# Designing a minibinder against a DUF222 domain-containing protein from Actinopolymorpha alba

Target sequence: MVADSVSVMDFTTGAPPTLPLRGLLDMVQDGLAQALNSPVWSRTDADTADGLEQVHQIVAMAEALRLQFIHDADTRELASQAGATSTAAWLRHKLHLHPGAIGADVKLAKALETNLQATGQALAAGRISFLHAKIIRESINL

Starting binder sequence: MKELEDREEKREIYLEFLIIIFEAYERIEEFSEDDDDDDNEQVLEELEMAYKFLSERLKKEKK

Modelled complex:
Amino acid sequence: MVADSVSVMDFTTGAPPTLPLRGLLDMVQDGLAQALNSPVWSRTDADTADGLEQVHQIVAMAEALRLQFIHDADTRELASQAGATSTAAWLRHKLHLHPGAIGADVKLAKALETNLQATGQALAAGRISFLHAKIIRESINL
Amino acid sequence: MKELEDREEKREIYLEFLIIIFEAYERIEEFSEDDDDDDNEQVLEELEMAYKFLSERLKKEKK
Repeated sequence: MVADSVSVMDFTTGAPPTLPLRGLLDMVQDGLAQALNSPVWSRTDADTADGLEQVHQIVAMAEALRLQFIHDADTRELASQAGATSTAAWLRHKLHLHPGAIGADVKLAKALETNLQATGQALAAGRISFLHAKIIRESINL
Repeated sequence: MKELEDREEKREIYLEFLIIIFEAYERIEEFSEDDDDDDNEQVLEELEMAYKFLSERLKKEKK
């Protein structure tokens, strides 16, 4: 009975499986930590060039994820729930960040979910950099 | 003379933005395989919009 309800009914109810977000982030952190400790002397020239390209893409993907969290926090009004005056102010306090850069990040995060969705998808895929996404938005809002 | 210096700074910034926009075009072209053309085409449209806005502002700053 209990096994049947867990194995079959959960899959047939249409409820989406919950992704273990913390586990995913832990795996990324662990992978980066292991790569940082890998022996540099064992790499070929091609390994170095390919690794630079791949790490550049990973950085872009991580920035896309960070911006998604920022926009989600803004949409949920987490700043107001914590007594902060703005999402930027809340993030500055929570993460000990410089206030000037965070305000621009909140605006970029919103733009990538609204009028620059294709730019956001390219950043999330690692096809462009964070600087590219930032300048695309700033160019349109000059 | 401050007004002229401000226009020179804006012009330099817009030209730097154009370089970055061109670099983004190059990156998207590097990823343009047959299977990904639709997604890349959409980001190229947003890049074109950024280019058009920058070009318009550069035109104004020449005056």

All structures and outcomes here are computed predictions, and none has been tested by experiment.

## 1. E46Q

What E46Q produces is much weaker predicted binding than the starting design. The binder's E46, on helix 2, lies against target L116 and A118 and hydrogen-bonds to the T119 side chain and the backbone of A118 and T119. With glutamine, no reliable pose emerges. Since size hardly changes, the carboxylate itself probably matters. The starting design remains the running best.

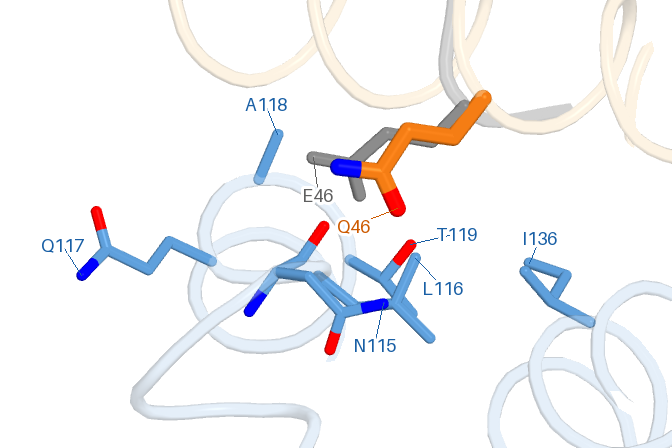
E46Q, overlaid on the earlier pose, near target L116, A118 and T119, with the old side chain gray, the new one orange and target residues blue. Dashes in these pictures mark polar contacts in a single prediction; only those that persist from model to model count as bonds in the text.

## 2. I20Y

Predicted binding under I20Y is severely impaired. On helix 1, I20 nestles against target L131, H132 and I135, whereas the variant cannot be placed with confidence. Tyrosine may be too bulky for this patch, and I20 stays.

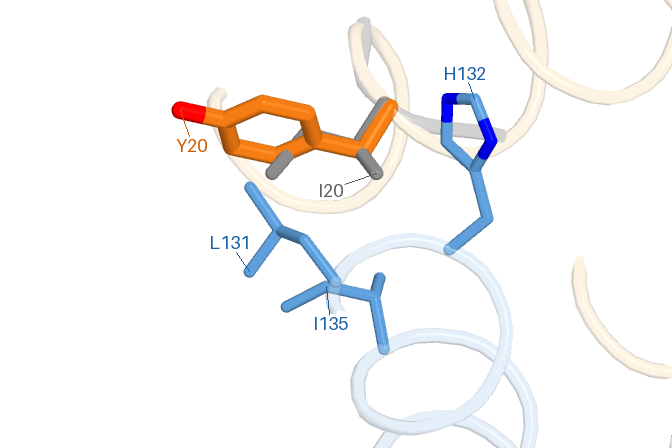
I20Y beside target L131, H132 and I135.

## 3. F31W + L47F

Computed for F31W + L47F: weaker binding. W31, on helix 1, rests against target R127 as phenylalanine does. On helix 2, F47 keeps leucine's contact with target I136 and adds I128, but binder I21 loses target I135. The larger rings may disturb the fit, and neither is kept.

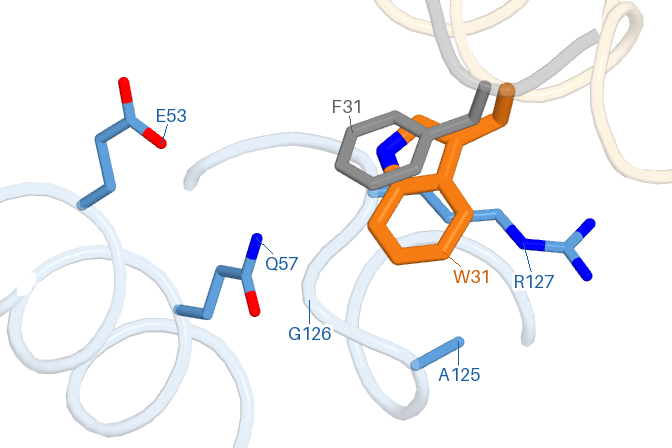
F31W near target G126 and R127.

## 4. M49Y + A50N

M49Y + A50N produces much weaker predicted binding and no dependable pose. In the running best, helix 2 residues M49 and A50 touch target I140 and I136, respectively. A bulky ring or a polar amide could each suit these nonpolar contacts poorly, and both are dropped.

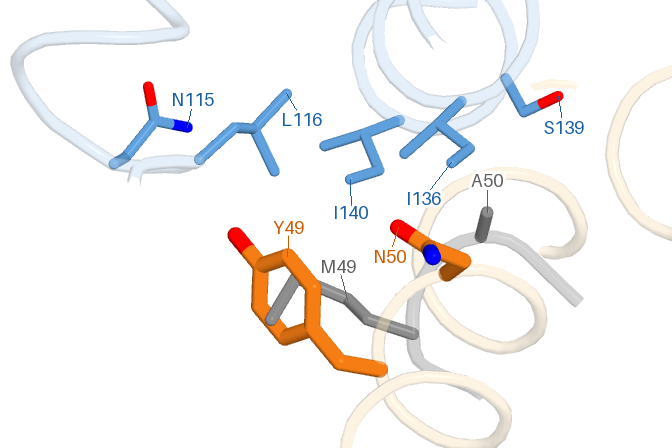
M49Y + A50N, overlaid on the earlier pose, near target I136 and I140.

## 5. F31K + R57V

Modelled binding under F31K + R57V is heavily impaired, and the binder's placement becomes uncertain. The variant gives up the ring against target R127, along with the helix 2 arginine that touches target L142 and hydrogen-bonds to its backbone. Valine's side chain cannot form that bond, though its share of the loss is unknown. The running best stands.

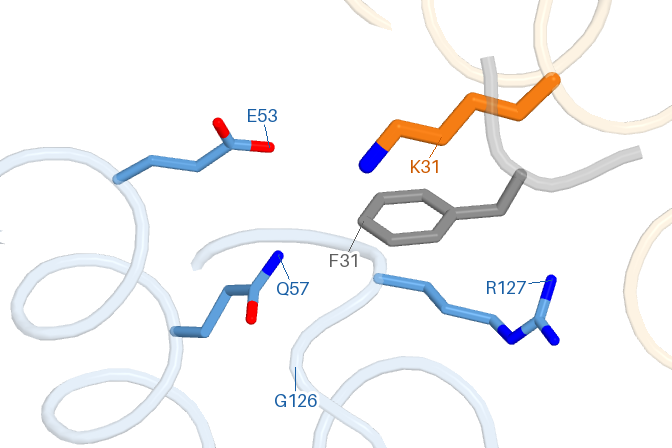
F31K near target G126 and R127.

## 6. A24M + R57M

Computed for A24M + R57M: far weaker binding, again without a trustworthy pose. On helix 1, the small A24 sits against target H132, where methionine may be crowded. Losing binder R57 is common to this variant and the previous one, which suggests a role for it without isolating one. Neither replacement is kept.

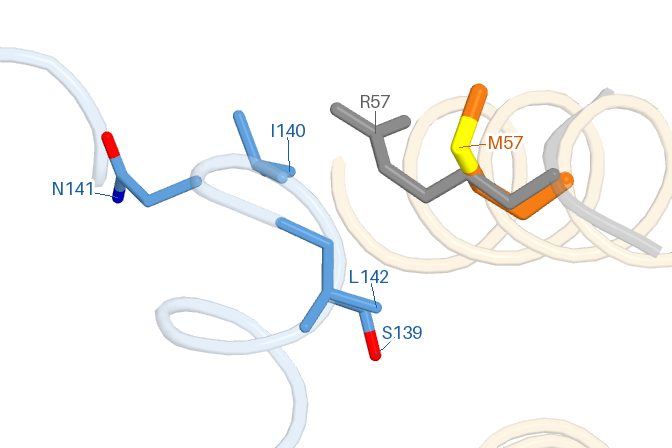
R57M, overlaid on the earlier pose, near target I140 and L142.

## 7. F17K

What F17K produces is tighter predicted binding. On helix 1, F17 contacts target I135, E138 and L142. Lysine lets go of L142 but keeps I135 and forms a salt bridge with E138. The gain plausibly comes from giving that carboxylate a polar partner while still covering the isoleucine. This variant becomes the running best.

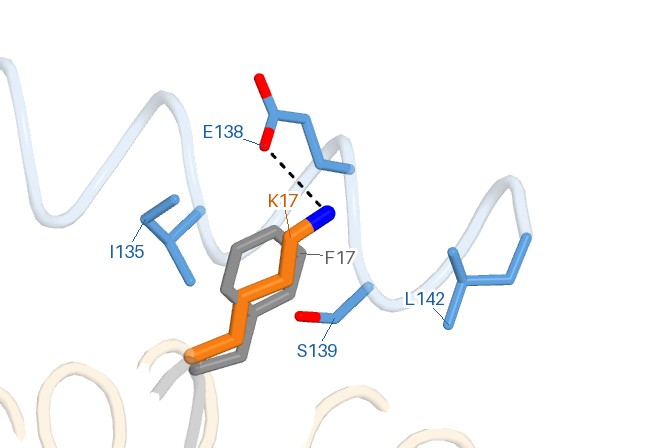
F17K beside target I135, E138 and L142.

## 8. I21L + F31R

Predicted binding under I21L + F31R is essentially preserved. On helix 1, I21 touches target I135 and I136, while leucine here reaches only I135. R31 keeps the contact with target R127 despite their like charges. Binder I28 gains R127, I20 loses target L131 and H132, and binder R27 loses its salt bridge to target E53. The contacts do not explain why these losses cost so little. The running best is unchanged.

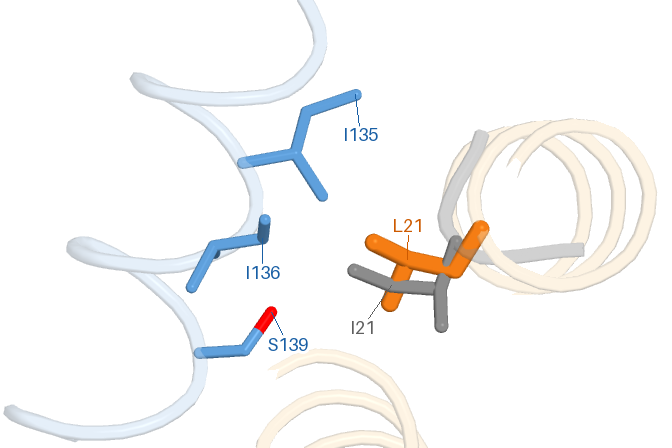
I21L beside target I135 and I136.

## 9. I21L + F53K

Computed for I21L + F53K: tighter binding. This time L21 holds both target I135 and I136. On helix 2, binder F53 lies against target S139 and I140; lysine keeps only I140 but adds a hydrogen bond to its backbone. Binder L54 shifts from target S139 to L142. The new bond may help, although neither replacement is tested alone. Both enter the running best.

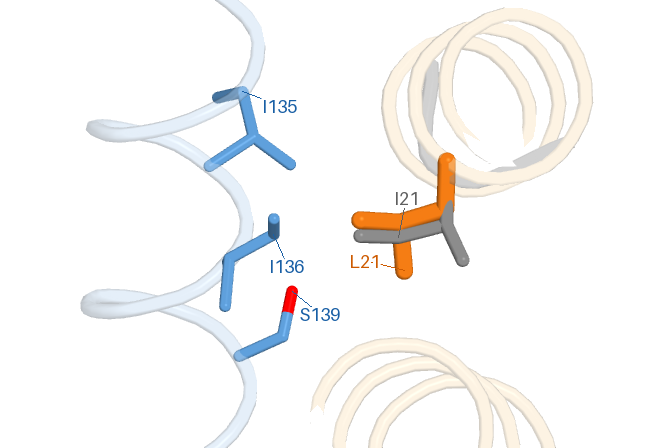
I21L near target I135, I136 and S139.

## 10. K17Y + D39V

K17Y + D39V produces tighter predicted binding. Tyrosine exchanges the salt bridge with target E138 for a hydrogen bond and lays its ring against both E138 and I135, apparently combining phenylalanine's coverage with a polar tip. On helix 2, D39 only grazes target A118 and Q121, whereas valine settles against Q121.

Elsewhere, binder Y14 gains target L142, R27 hydrogen-bonds to the backbone of target R127, and V43 loses target A122. The credit cannot be divided, and both replacements join the running best.

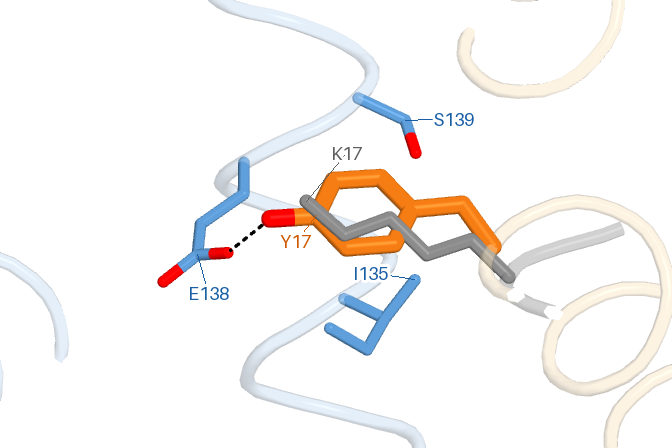
K17Y beside target I135 and E138.

## 11. Y17M + L47Y

Modelled binding under Y17M + L47Y is impaired. Methionine touches target I135, E138 and S139 but loses the hydrogen bond to E138. Y47 finds no stable partner, forfeiting leucine's contact with target I136. Either loss could be responsible, and the running best stands.

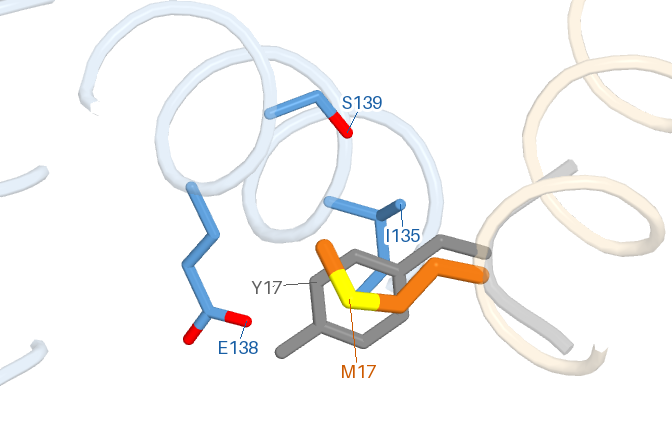
Y17M near target I135, E138 and S139.

## 12. A24M + R27F

Computed for A24M + R27F: weaker binding. M24 keeps target H132 and adds I136, but binder I20 loses L131 and H132, perhaps through crowding. F27, on helix 1, merely brushes target R127, giving up arginine's hydrogen bond to its backbone. Binder Y17 also packs less against target E138, while L54 gains S139. The pair is discarded.

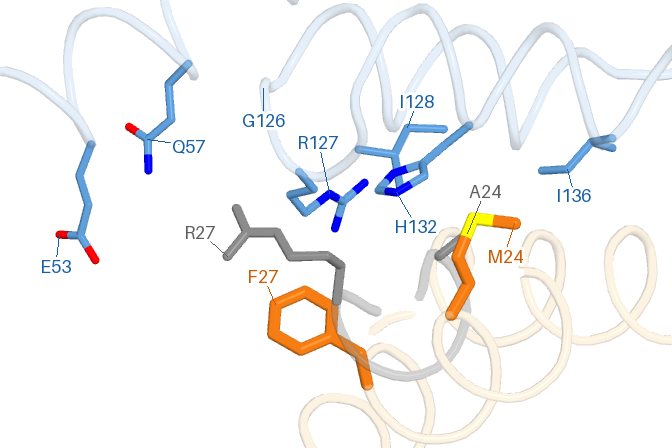
A24M + R27F near target R127, H132 and I136.

## 13. I20V + K53Y

What I20V + K53Y produces is weaker predicted binding. V20 still meets target L131, H132 and I135, and binder Y53, like lysine, touches target I140. Binder R27 loses its hydrogen bond to the target R127 backbone, but the contacts otherwise explain little. Valine may simply fill the space less well. Neither replacement is kept.

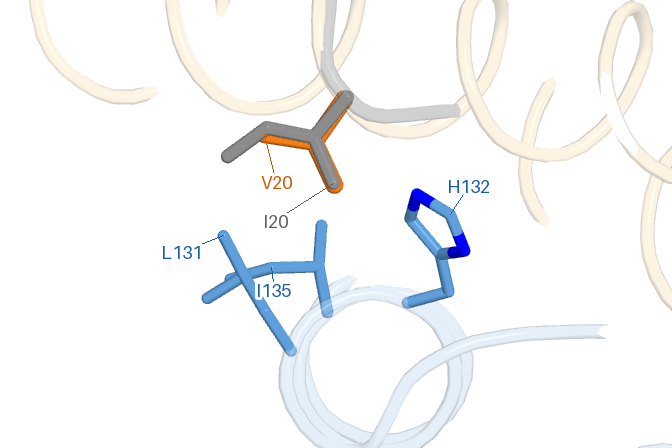
I20V beside target L131, H132 and I135.

## 14. D37S + E46L

Predicted binding under D37S + E46L is severely impaired. In the binder's loop, serine gives up D37's salt bridge with target R127, although neighbouring D35 forms one instead. L46 touches target L116 and I140 but loses all of glutamate's hydrogen bonds to A118 and T119. Binder V39 and Q42 gain target A118, while A50 loses I136 and Y17 packs less against E138. Given variant 1, losing E46 is the likelier cause. The running best stands.

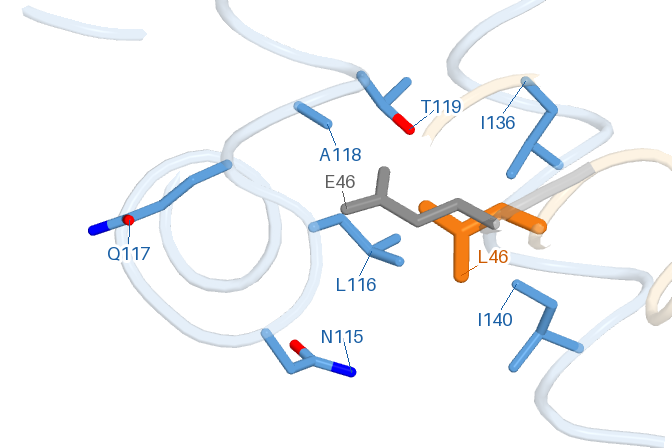
E46L near target L116, A118, T119 and I140.

## 15. E46Q + L54R

Computed for E46Q + L54R: much weaker binding. Q46 keeps target L116 and a hydrogen bond to T119, but loses the backbone bonds to A118 and T119. This suggests that backbone NH groups there favor a charged acceptor.

On helix 2, R54 keeps leucine's contact with target L142 and adds a hydrogen bond to S139. Binder K53 bonds to the target I140 backbone, and V39 and Q42 gain A118, but Y17 loses E138 and Y14 loses L142. The pair is dropped.

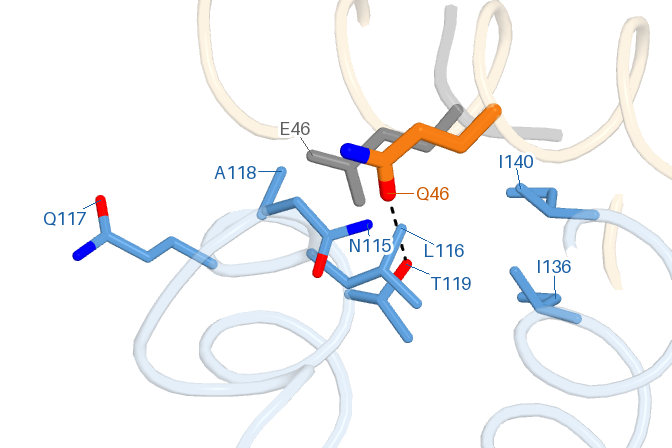
E46Q near target L116, A118 and T119.

## 16. E23S

E23S leaves predicted binding about the same. On helix 1, E23 hardly reaches target H132, whereas serine hydrogen-bonds to it. Binder R27 meanwhile loses its bond to the target R127 backbone, so the changes may cancel. E23 stays.

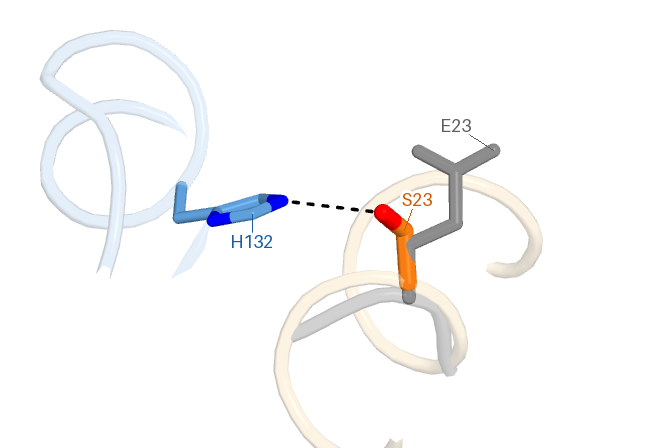
E23S beside target H132.

## 17. F31R

Modelled binding under F31R is essentially preserved. Arginine replaces the ring's contact with target R127 with a nearby like charge. Binder D35 forms a salt bridge with R127 and V39 gains target A122, which may compensate. Together with variant 8, this suggests that positive charge alone does not explain the loss in variant 5. F31 stays.

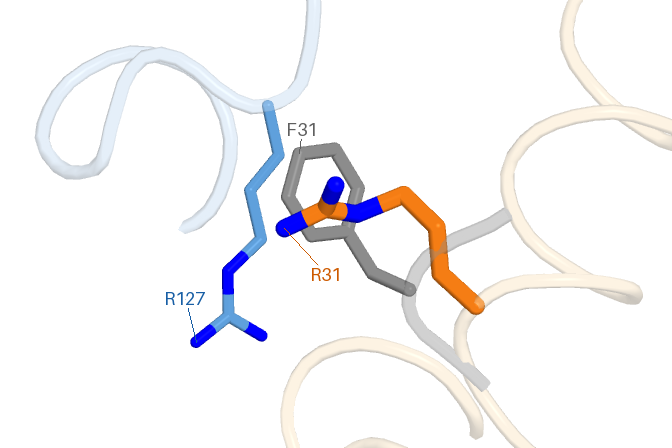
F31R beside target R127.

## What the predictions favor for this target

The overall best is variant 10, carrying F17Y + I21L + D39V + F53K relative to the start. It has a confidently modelled interface and far stronger predicted binding than the starting design.

Final binder sequence: MKELEDREEKREIYLEYLIILFEAYERIEEFSEDDDDDVNEQVLEELEMAYKKLSERLKKEKK

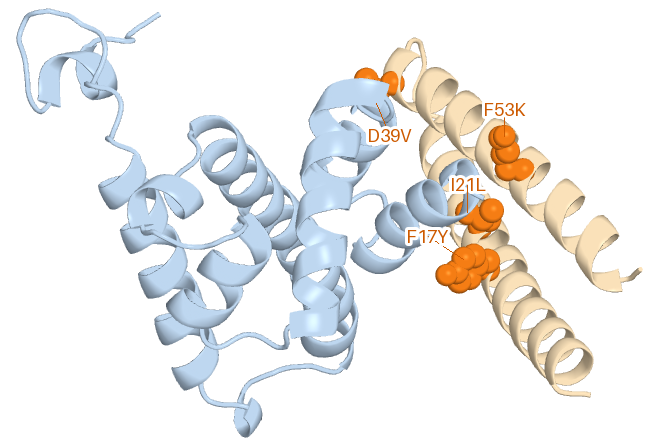
The final complex, with the target pale blue, the binder pale orange and side chains that differ from the start as orange spheres.

The predictions most clearly favor glutamate at binder position 46, hydrogen-bonded to target A118 and T119. Every variant lacking it fares far worse, even with the similarly shaped glutamine.

They also favor modestly sized nonpolar side chains, binder I20, L21, A24, L47 and A50, against target L131, H132, I135 and I136. Avoid tyrosine at 20. Larger residues at 24, 47 and 50 also look unfavorable, though these are only tested alongside other replacements.

Around this core, the favored side chains pair carbon surface with a polar tip: tyrosine or lysine at binder position 17 for target E138, lysine at 53 for target I140, and probably arginine at 57 for target L142. Binder M49, L54 and Y14 add cover over I140 and L142, and V39 meets target Q121. Target R127 is held by binder R27, F31, D37 and N40, with arginine tolerated at 31. Avoid pursuing an extra contact at the expense of existing ones, since such exchanges often bring no predicted gain.